Designing a minibinder against the methyltransferase RsmD

A phenylalanine on a strand of the target offers its ring to the binder, with a tyrosine on a neighbouring helix and charged side chains all around. The target is the 16S rRNA (guanine(966)-N(2))-methyltransferase RsmD from Staphylococcaceae, and the binder has 69 residues.

Target sequence: MRIISGKYKSKKIETLKSNDTRPTTDKVRENIFNILGTIDGSVLDLFAGSGALGIEALSRGATEAVFIDGAKDAVKMLYANTEEMDEDIQIFRNDYLRALKALKKRERQFDYIFVDPPYNKGLIDKVLVAILSCDVLKNDGTVIVESSKDEDYNVGPLVSVKDVDYGTVRVNILRVGE

Starting binder: ESMLEYLRRKGLITIIADKAFNAYRIDIRLKDGSVVTLAQPIKEGEDNEERIRKLLDKTRDIIEAFLED

In silico complex, binder last:
Amino acid sequence: MRIISGKYKSKKIETLKSNDTRPTTDKVRENIFNILGTIDGSVLDLFAGSGALGIEALSRGATEAVFIDGAKDAVKMLYANTEEMDEDIQIFRNDYLRALKALKKRERQFDYIFVDPPYNKGLIDKVLVAILSCDVLKNDGTVIVESSKDEDYNVGPLVSVKDVDYGTVRVNILRVGE
Amino acid sequence: ESMLEYLRRKGLITIIADKAFNAYRIDIRLKDGSVVTLAQPIKEGEDNEERIRKLLDKTRDIIEAFLED
């Protein structure tokens, strides 16, 4: 897996060998960032895995990122993949809800929030509710949800501005309603 | 006081070398008995304890938020 564009173009990203979480393909990641366009500001990668989504955002212009993953070995891989990057990067292994509560306590808000949990686990609704209740999305911020195309979920008060399939993968770009 | 010194004084930190990943695993115990985990890649010839101290100080605000649960 490689970073596609920007400051870290062609950087190799080490990935987990587990089949329980499917990593975002280079093509799906390219399509996501084509939709997002110019990247600036802050990123939350809430189910970071290898960090490919958050690292791509940093490569394309994001100035800071927080990476969260609950898996035992994820943070070691995340630190290895980000060690030589200059941006303001924080990485924690913890449950997503506990991490969101900690971010709320420090009034942290993000321009881009990536939500790429394990597929078909019924998590996305709960994660979106938690993002909103913990107030971690800026008023002009964007939530990027990656799921299997067959997975349905409720976006609540968020508005889908782009909802597309790339093969078996669904990408849904959400913003606060105008 | 550095965040490392604080966490050691409170008995809230465990640091274990993980040679398979060439990194230190850094576990911080929370009030409910769970942990938040960070890591520090090991670099030969460098003061890795000082690198851990800097990492923890850089992330102090969020670590303290976890501890306040």
């Amino acid at each position: 897996m490689r970073i596609i564009s920007g400051k870290y173009k062609s950087k190799k990203i080490e990935t987990l060998k587990s089949n329980d979480t499917r990593p975002t393909t280079d093509k799906v990641r390219e399509n996501i960032f084509n939709i997002l366009g110019t990247i600036d500001g802050s990123v939350l990668d809430l189910f970071a895995g290898s960090g490919a989504l958050g690292i791509e955002a940093l490569s394309r212009g994001a100035t800071e990122a927080v990476f969260i993953d609950g898996a035992k070995d994820a943070v070691k891989m995340l630190y290895a993949n980000t060690e030589e990057m200059d941006e303001d990067i924080q990485i924690f292994r913890n449950d997503y809800l506990r991490a969101l509560k900690a971010l709320k306590k420090r009034e942290r808000q993000f321009d881009y929030i990536f939500v790429d949990p394990p597929y078909n686990k019924g998590l996305i609704d709960k994660v979106l509710v938690a993002i909103l209740s913990c107030d971690v999305l800026k008023n002009d911020g964007t939530v990027i949800v990656e799921s299997s195309k067959d997975e349905d979920y409720n976006v609540g008060p968020l508005v889908s501005v782009k909802d597309v399939d790339y093969g078996t993968v669904r990408v849904n770009i959400l913003r606060v309603g105008e | 006081e550095s965040m490392l010194e604080y966490l050691r004084r409170k008995g809230l930190i465990t640091i274990i070398a993980d040679k398979a990943f060439n990194a230190y695993r850094i576990d911080i115990r929370l009030k409910d008995g769970s942990v938040v985990t960070l890591a520090q890649p090991i670099k030969e010839g460098e003061d890795n304890e000082e690198r851990i101290r800097k990492l923890l100080d850089k992330t102090r605000d969020i670590i303290e938020a976890f501890l306040e649960d």

Every structure here, and every gain, loss or lack of effect, is a computational estimate rather than a measurement. The target residues discussed are all numbered above 70, so lower numbers belong to the binder. Each mutant is made from, and compared with, the best design so far, called the incumbent.

1. Problem: The binder's K43, in a loop, forms salt bridges with the target's E83 and E84. Does K43R make this a weaker binder in the model? Solution: Yes, it is predicted to be weaker, and the change is dropped. Arginine keeps the bridge to E83 but loses E84. The charge is the same, so the shape of the charged tip may matter here.

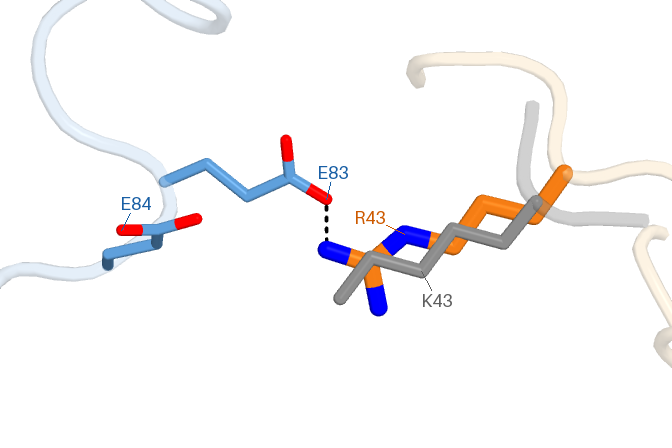
K43R beside the target's E83 and E84, with the old side chain gray, the new one orange and target residues blue. Each close-up shows one of several predicted models, with close polar atoms joined by dashes; some don't hold up in repeat predictions, and the text doesn't count them.

2. Problem: T59, in the binder's second helix, rests against the target's F92. Does T59L favour predicted binding or disfavour it? Solution: It strongly disfavours it, and threonine stays. The binder settles in a different pose, with L59 against D125, K126 and V129. Leucine might seem a natural partner for a ring, but a larger, wholly nonpolar side chain apparently does not suit this spot.

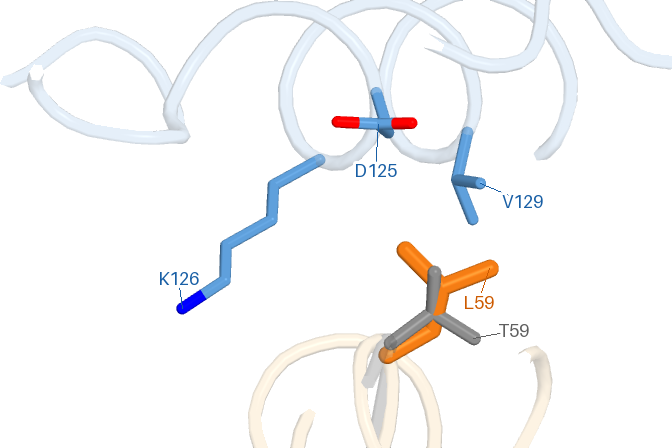
T59L with the target's D125, K126 and V129, the old binder laid onto the new pose.

3. Problem: The binder's loop residue D32 pairs with the target's R98. What does D32W do to the modelled strength of the complex? Solution: It weakens it greatly and is discarded. No reliable placement of the binder emerges. Tryptophan removes the negative charge and adds a bulky ring, either of which could be responsible.

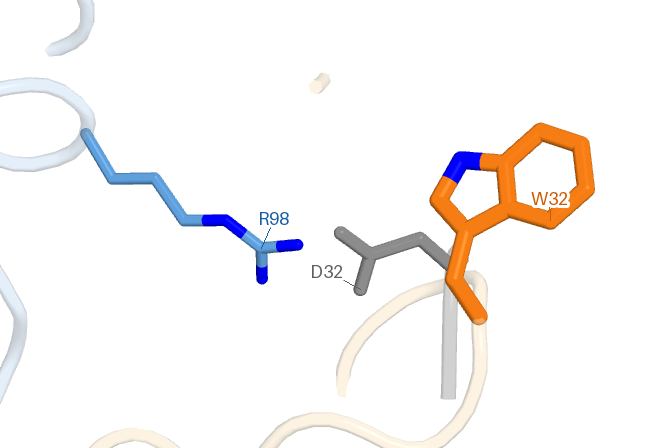
D32W and the target's R98.

4. Problem: In the second helix, T59 lies against the target's F92, while I63 only grazes it. Is T59L with I63F worth making? Solution: Probably not; binding is predicted to fall sharply, and neither change is kept. The model cannot dock this mutant with confidence. T59L already fares badly alone, so we learn only that I63F does not rescue it.

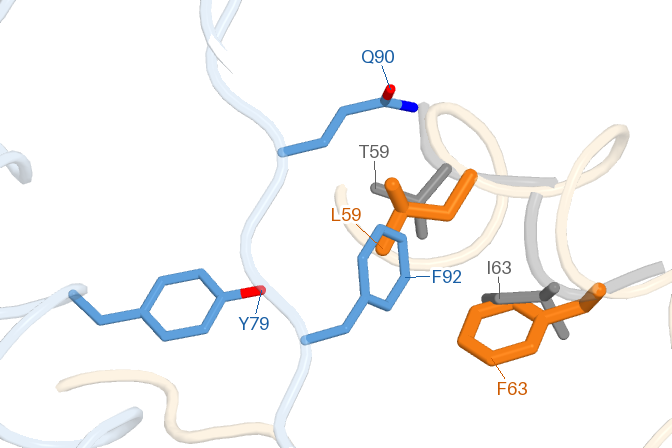
T59L and I63F, laid onto the earlier design's pose, with the target's Y79, Q90 and F92.

5. Problem: D18, on the binder's first strand, touches the target's K76 and forms a salt bridge with it. V35, on the third strand, makes a backbone hydrogen bond to N94. Do D18Y and V35L weaken or strengthen predicted binding? Solution: They weaken it severely and are set aside. The pose becomes uncertain. Tyrosine gives up a charge pair, and leucine suits a strand less well than valine, but the effects cannot be separated.

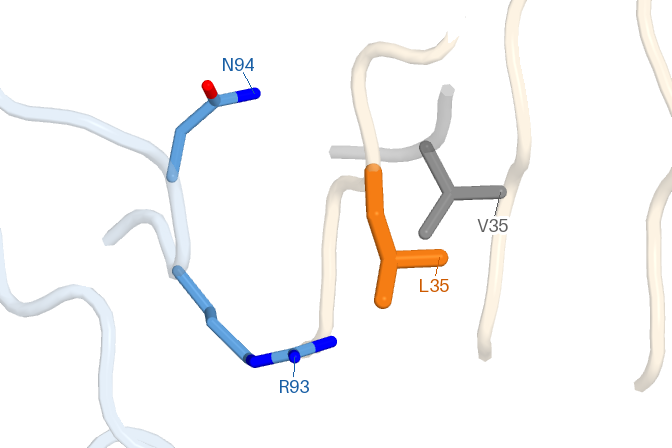
V35L, laid onto the earlier design's pose, with the target's R93 and N94.

6. Problem: The binder's T59 leans on the target's F92. Does T59N make this a weaker binder in the model? Solution: No, it is predicted to be stronger, and this mutant becomes the incumbent. Asparagine keeps the contact with F92 and adds a hydrogen bond to Q90. Leucine is similar in size but has no amide, which suggests that this position rewards a polar group beside the ring.

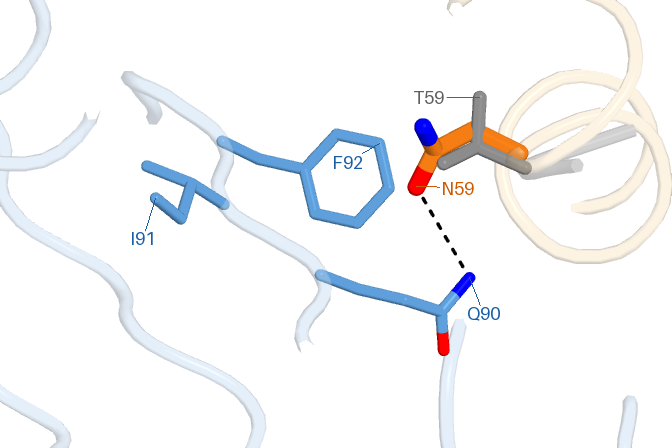
T59N with the target's Q90, I91 and F92.

7. Problem: A39, on the third strand, nestles against K76 and Y79 of a target helix. Does A39K favour predicted binding or disfavour it? Solution: It disfavours it heavily, so alanine remains. No dependable complex is found. A long, positive side chain probably crowds the helix and is repelled by K76.

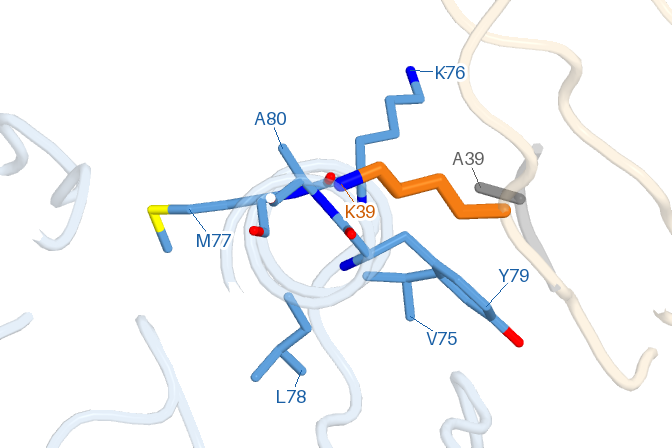
A39K, laid onto the earlier design's pose, with the target's V75 through A80.

8. Problem: Along the second helix, R51 forms a salt bridge with the target's E83, and E68 with R106. What do R51P and E68L do to the modelled strength of the complex? Solution: They weaken it greatly and are not retained. P51 has no lasting contact with the target, and L68 merely brushes K105 and R106. The binder's E64 picks up a bridge to R106, apparently too little compensation. Proline, which lacks a backbone NH, may also disturb the helix.

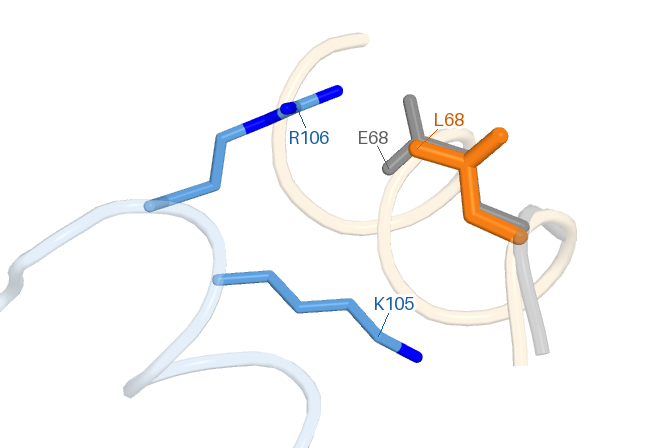
E68L with the target's K105 and R106.

9. Problem: A39 sits against the target's K76 and Y79, and K58, in the second helix, hydrogen-bonds to the backbone of I89. Is A39G with K58V worth making? Solution: Probably not; a large drop in binding is predicted, and the incumbent stands. G39 trades its packing for a backbone hydrogen bond to Y79, while V58 hardly reaches Q90. Elsewhere, V36 leaves N94 and K43 loses its bridge to E83. Either shortened side chain could be loosening the fit.

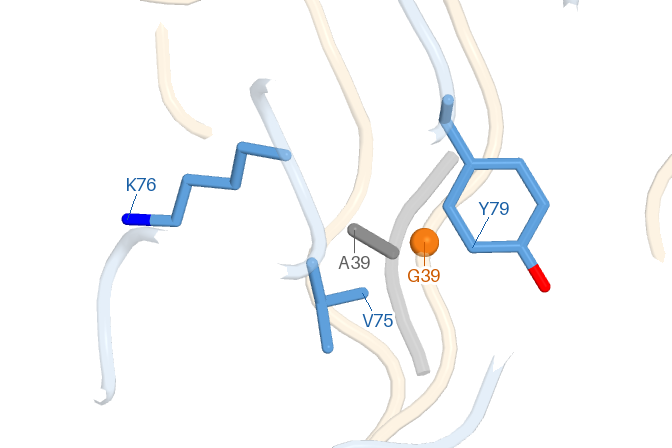
A39G with the target's V75, K76 and Y79.

10. Problem: D32 pairs with the target's R98, and A39 touches K76 and Y79. Do D32N and A39L weaken or strengthen predicted binding? Solution: They weaken it greatly, and both are dropped. The uncharged N32 scarcely meets R98. L39 keeps alanine's partners and adds V75, but P41 comes away from E83 and L55 from Y79. Leucine may prop the surfaces apart, though the lost charge could matter as much.

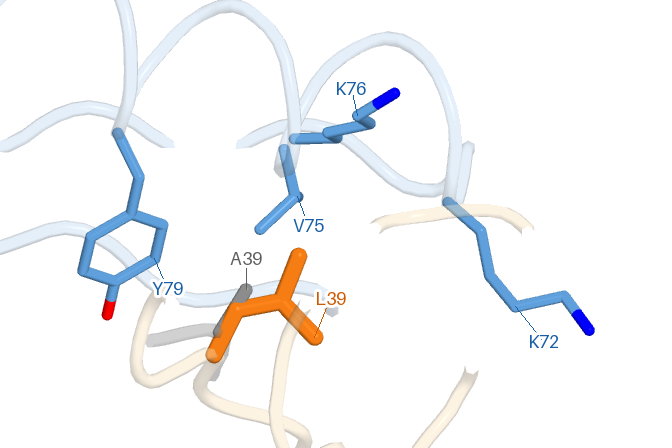
A39L with the target's K72, V75, K76 and Y79.

11. Problem: L38, on the third strand, contacts the rings of both Y79 and F92 on the target. Does L38K make this a weaker binder in the model? Solution: Yes, it is predicted to be far weaker, and leucine stays. The binder finds no convincing position. The likely cost is putting a charge into the hydrophobic centre of the interface.

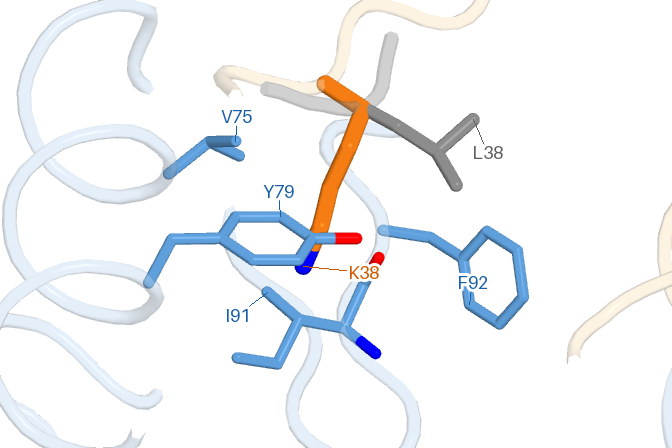
L38K, laid onto the earlier design's pose, with the target's V75, Y79, I91 and F92.

12. Problem: A23, on the second strand, has no consistent contact with the target, whereas A39 meets K76 and Y79. Do A23K and A39L favour predicted binding or disfavour it? Solution: They strongly disfavour it and are left behind. The docking is too uncertain to read contacts from. Every mutant so far that replaces A39 fares badly, hinting at a snug fit, but leucine is not tested alone.

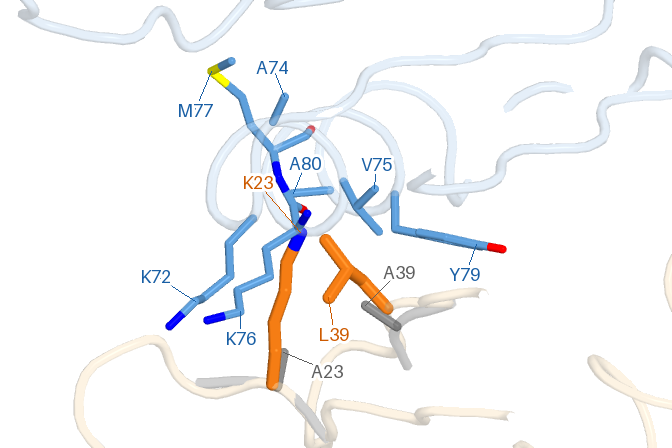
A39L and A23K, laid onto the earlier design's pose, with target residues including K72, K76 and Y79.

13. Problem: In the second helix, D61 has a backbone hydrogen bond with the target's R106, and F66 lies among F92, N94, R98, A99 and A102. What do D61S and F66L do to the modelled strength of the complex? Solution: They weaken it severely, so neither goes forward. No trustworthy pose results. Leucine may underfill the space the ring occupies, and serine removes a negative charge near R106; the blame cannot be divided.

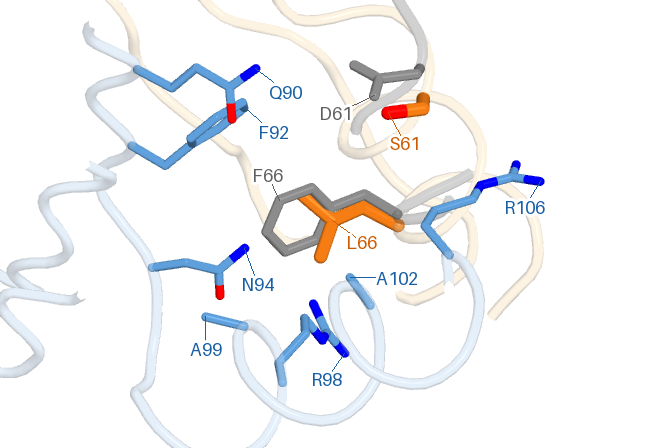
F66L and D61S with target residues including F92, R98, A102 and R106.

14. Problem: E68, at the end of the second helix, pairs with the target's R106. Is E68K worth making? Solution: Probably not; binding is predicted to fall steeply, and glutamate is kept. The model no longer places the binder with assurance. Reversing the charge beside K105 and R106 probably turns attraction into repulsion.

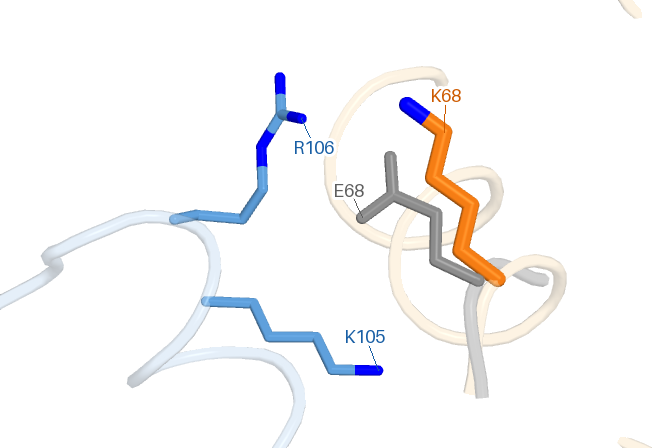
E68K with the target's K105 and R106.

15. Problem: L55, in the second helix, lies against the target's Y79. Does L55Q weaken or strengthen predicted binding? Solution: It weakens it, and the incumbent is unchanged. Glutamine still touches Y79 and adds a hydrogen bond to it, while K43 gains packing against E83. These contacts do not explain the loss; perhaps the new bond fails to repay the cost of stripping water from an amide.

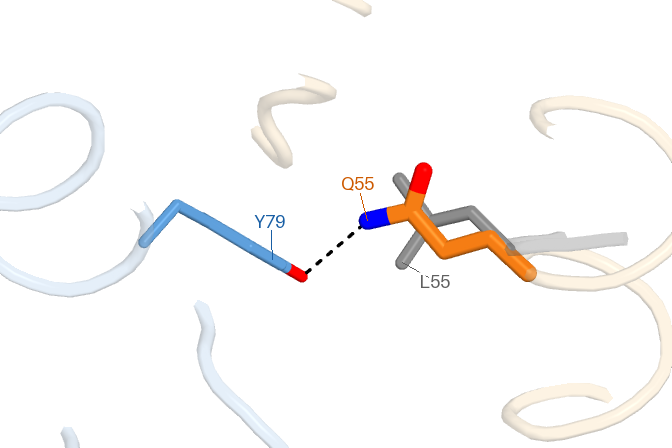
L55Q and the target's Y79.

16. Problem: R25, on the second strand, sits near the target's similarly charged K72, and K43 now pairs only with E83. Do R25E and K43R make this a weaker binder in the model? Solution: No, it is predicted to be stronger, and this mutant becomes the incumbent. E25 lies against K72 and K76 and forms salt bridges with both, while R43 holds E83. The binder's D27 gains a bridge to K72, V35 moves its backbone hydrogen bond from N94 to R93, and D18 comes near the negative D73. Replacing repulsion with attraction is a plausible reason, and K43R alone is unfavourable in the starting design. Still, R25E is not tested alone, so the gain belongs to the pair.

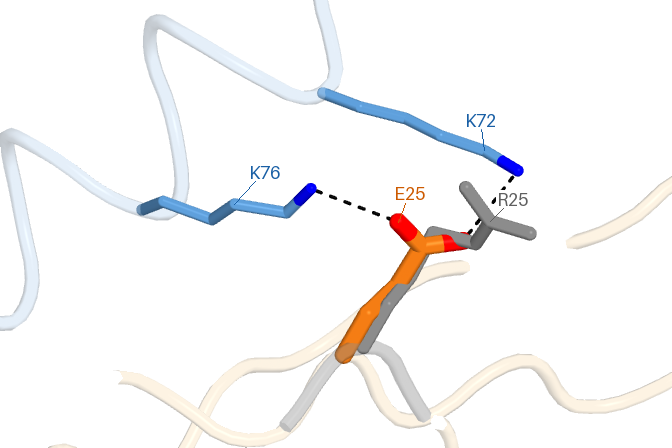
R25E with the target's K72 and K76.

The best design overall carries R25E, K43R and T59N. It is predicted to bind far better than the start, with a confidently modelled interface.

Final binder: ESMLEYLRRKGLITIIADKAFNAYEIDIRLKDGSVVTLAQPIREGEDNEERIRKLLDKNRDIIEAFLED

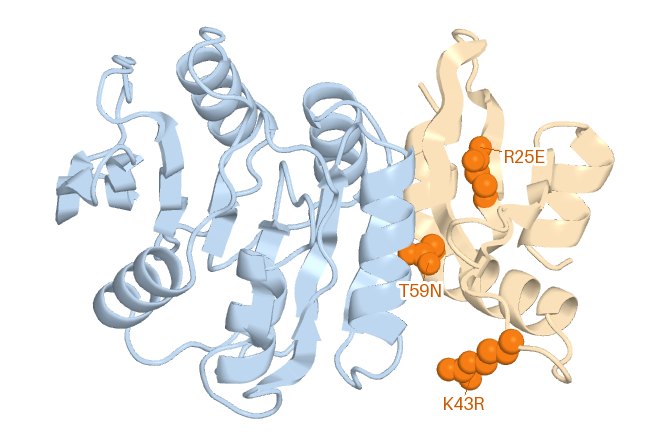
The whole final complex, with the target pale blue, the binder pale orange and side chains that differ from the start as orange spheres.

What does this target want? The predictions favour a hydrophobic centre: the binder's L38 and L55 against the target's Y79, and L38, I62 and F66 against F92. Beside it, the binder's T37 pairs backbone to backbone with the target's R93. Position 39 appears to suit alanine, and position 59 a compact amide that reaches Q90.

Around the rim, the predictions favour complementary charge. Acidic side chains at binder positions 18, 25 and 27 meet K72 and K76, and those at 32, 68 and 69 meet R98, R106 and K105 respectively. Basic side chains at 43 and 51 meet E83. Several of these roles rest on modelled contacts or paired changes alone. The single changes argue most clearly against lysine at 38, 39 or 68, tryptophan at 32 and leucine at 59, and less strongly against glutamine at 55.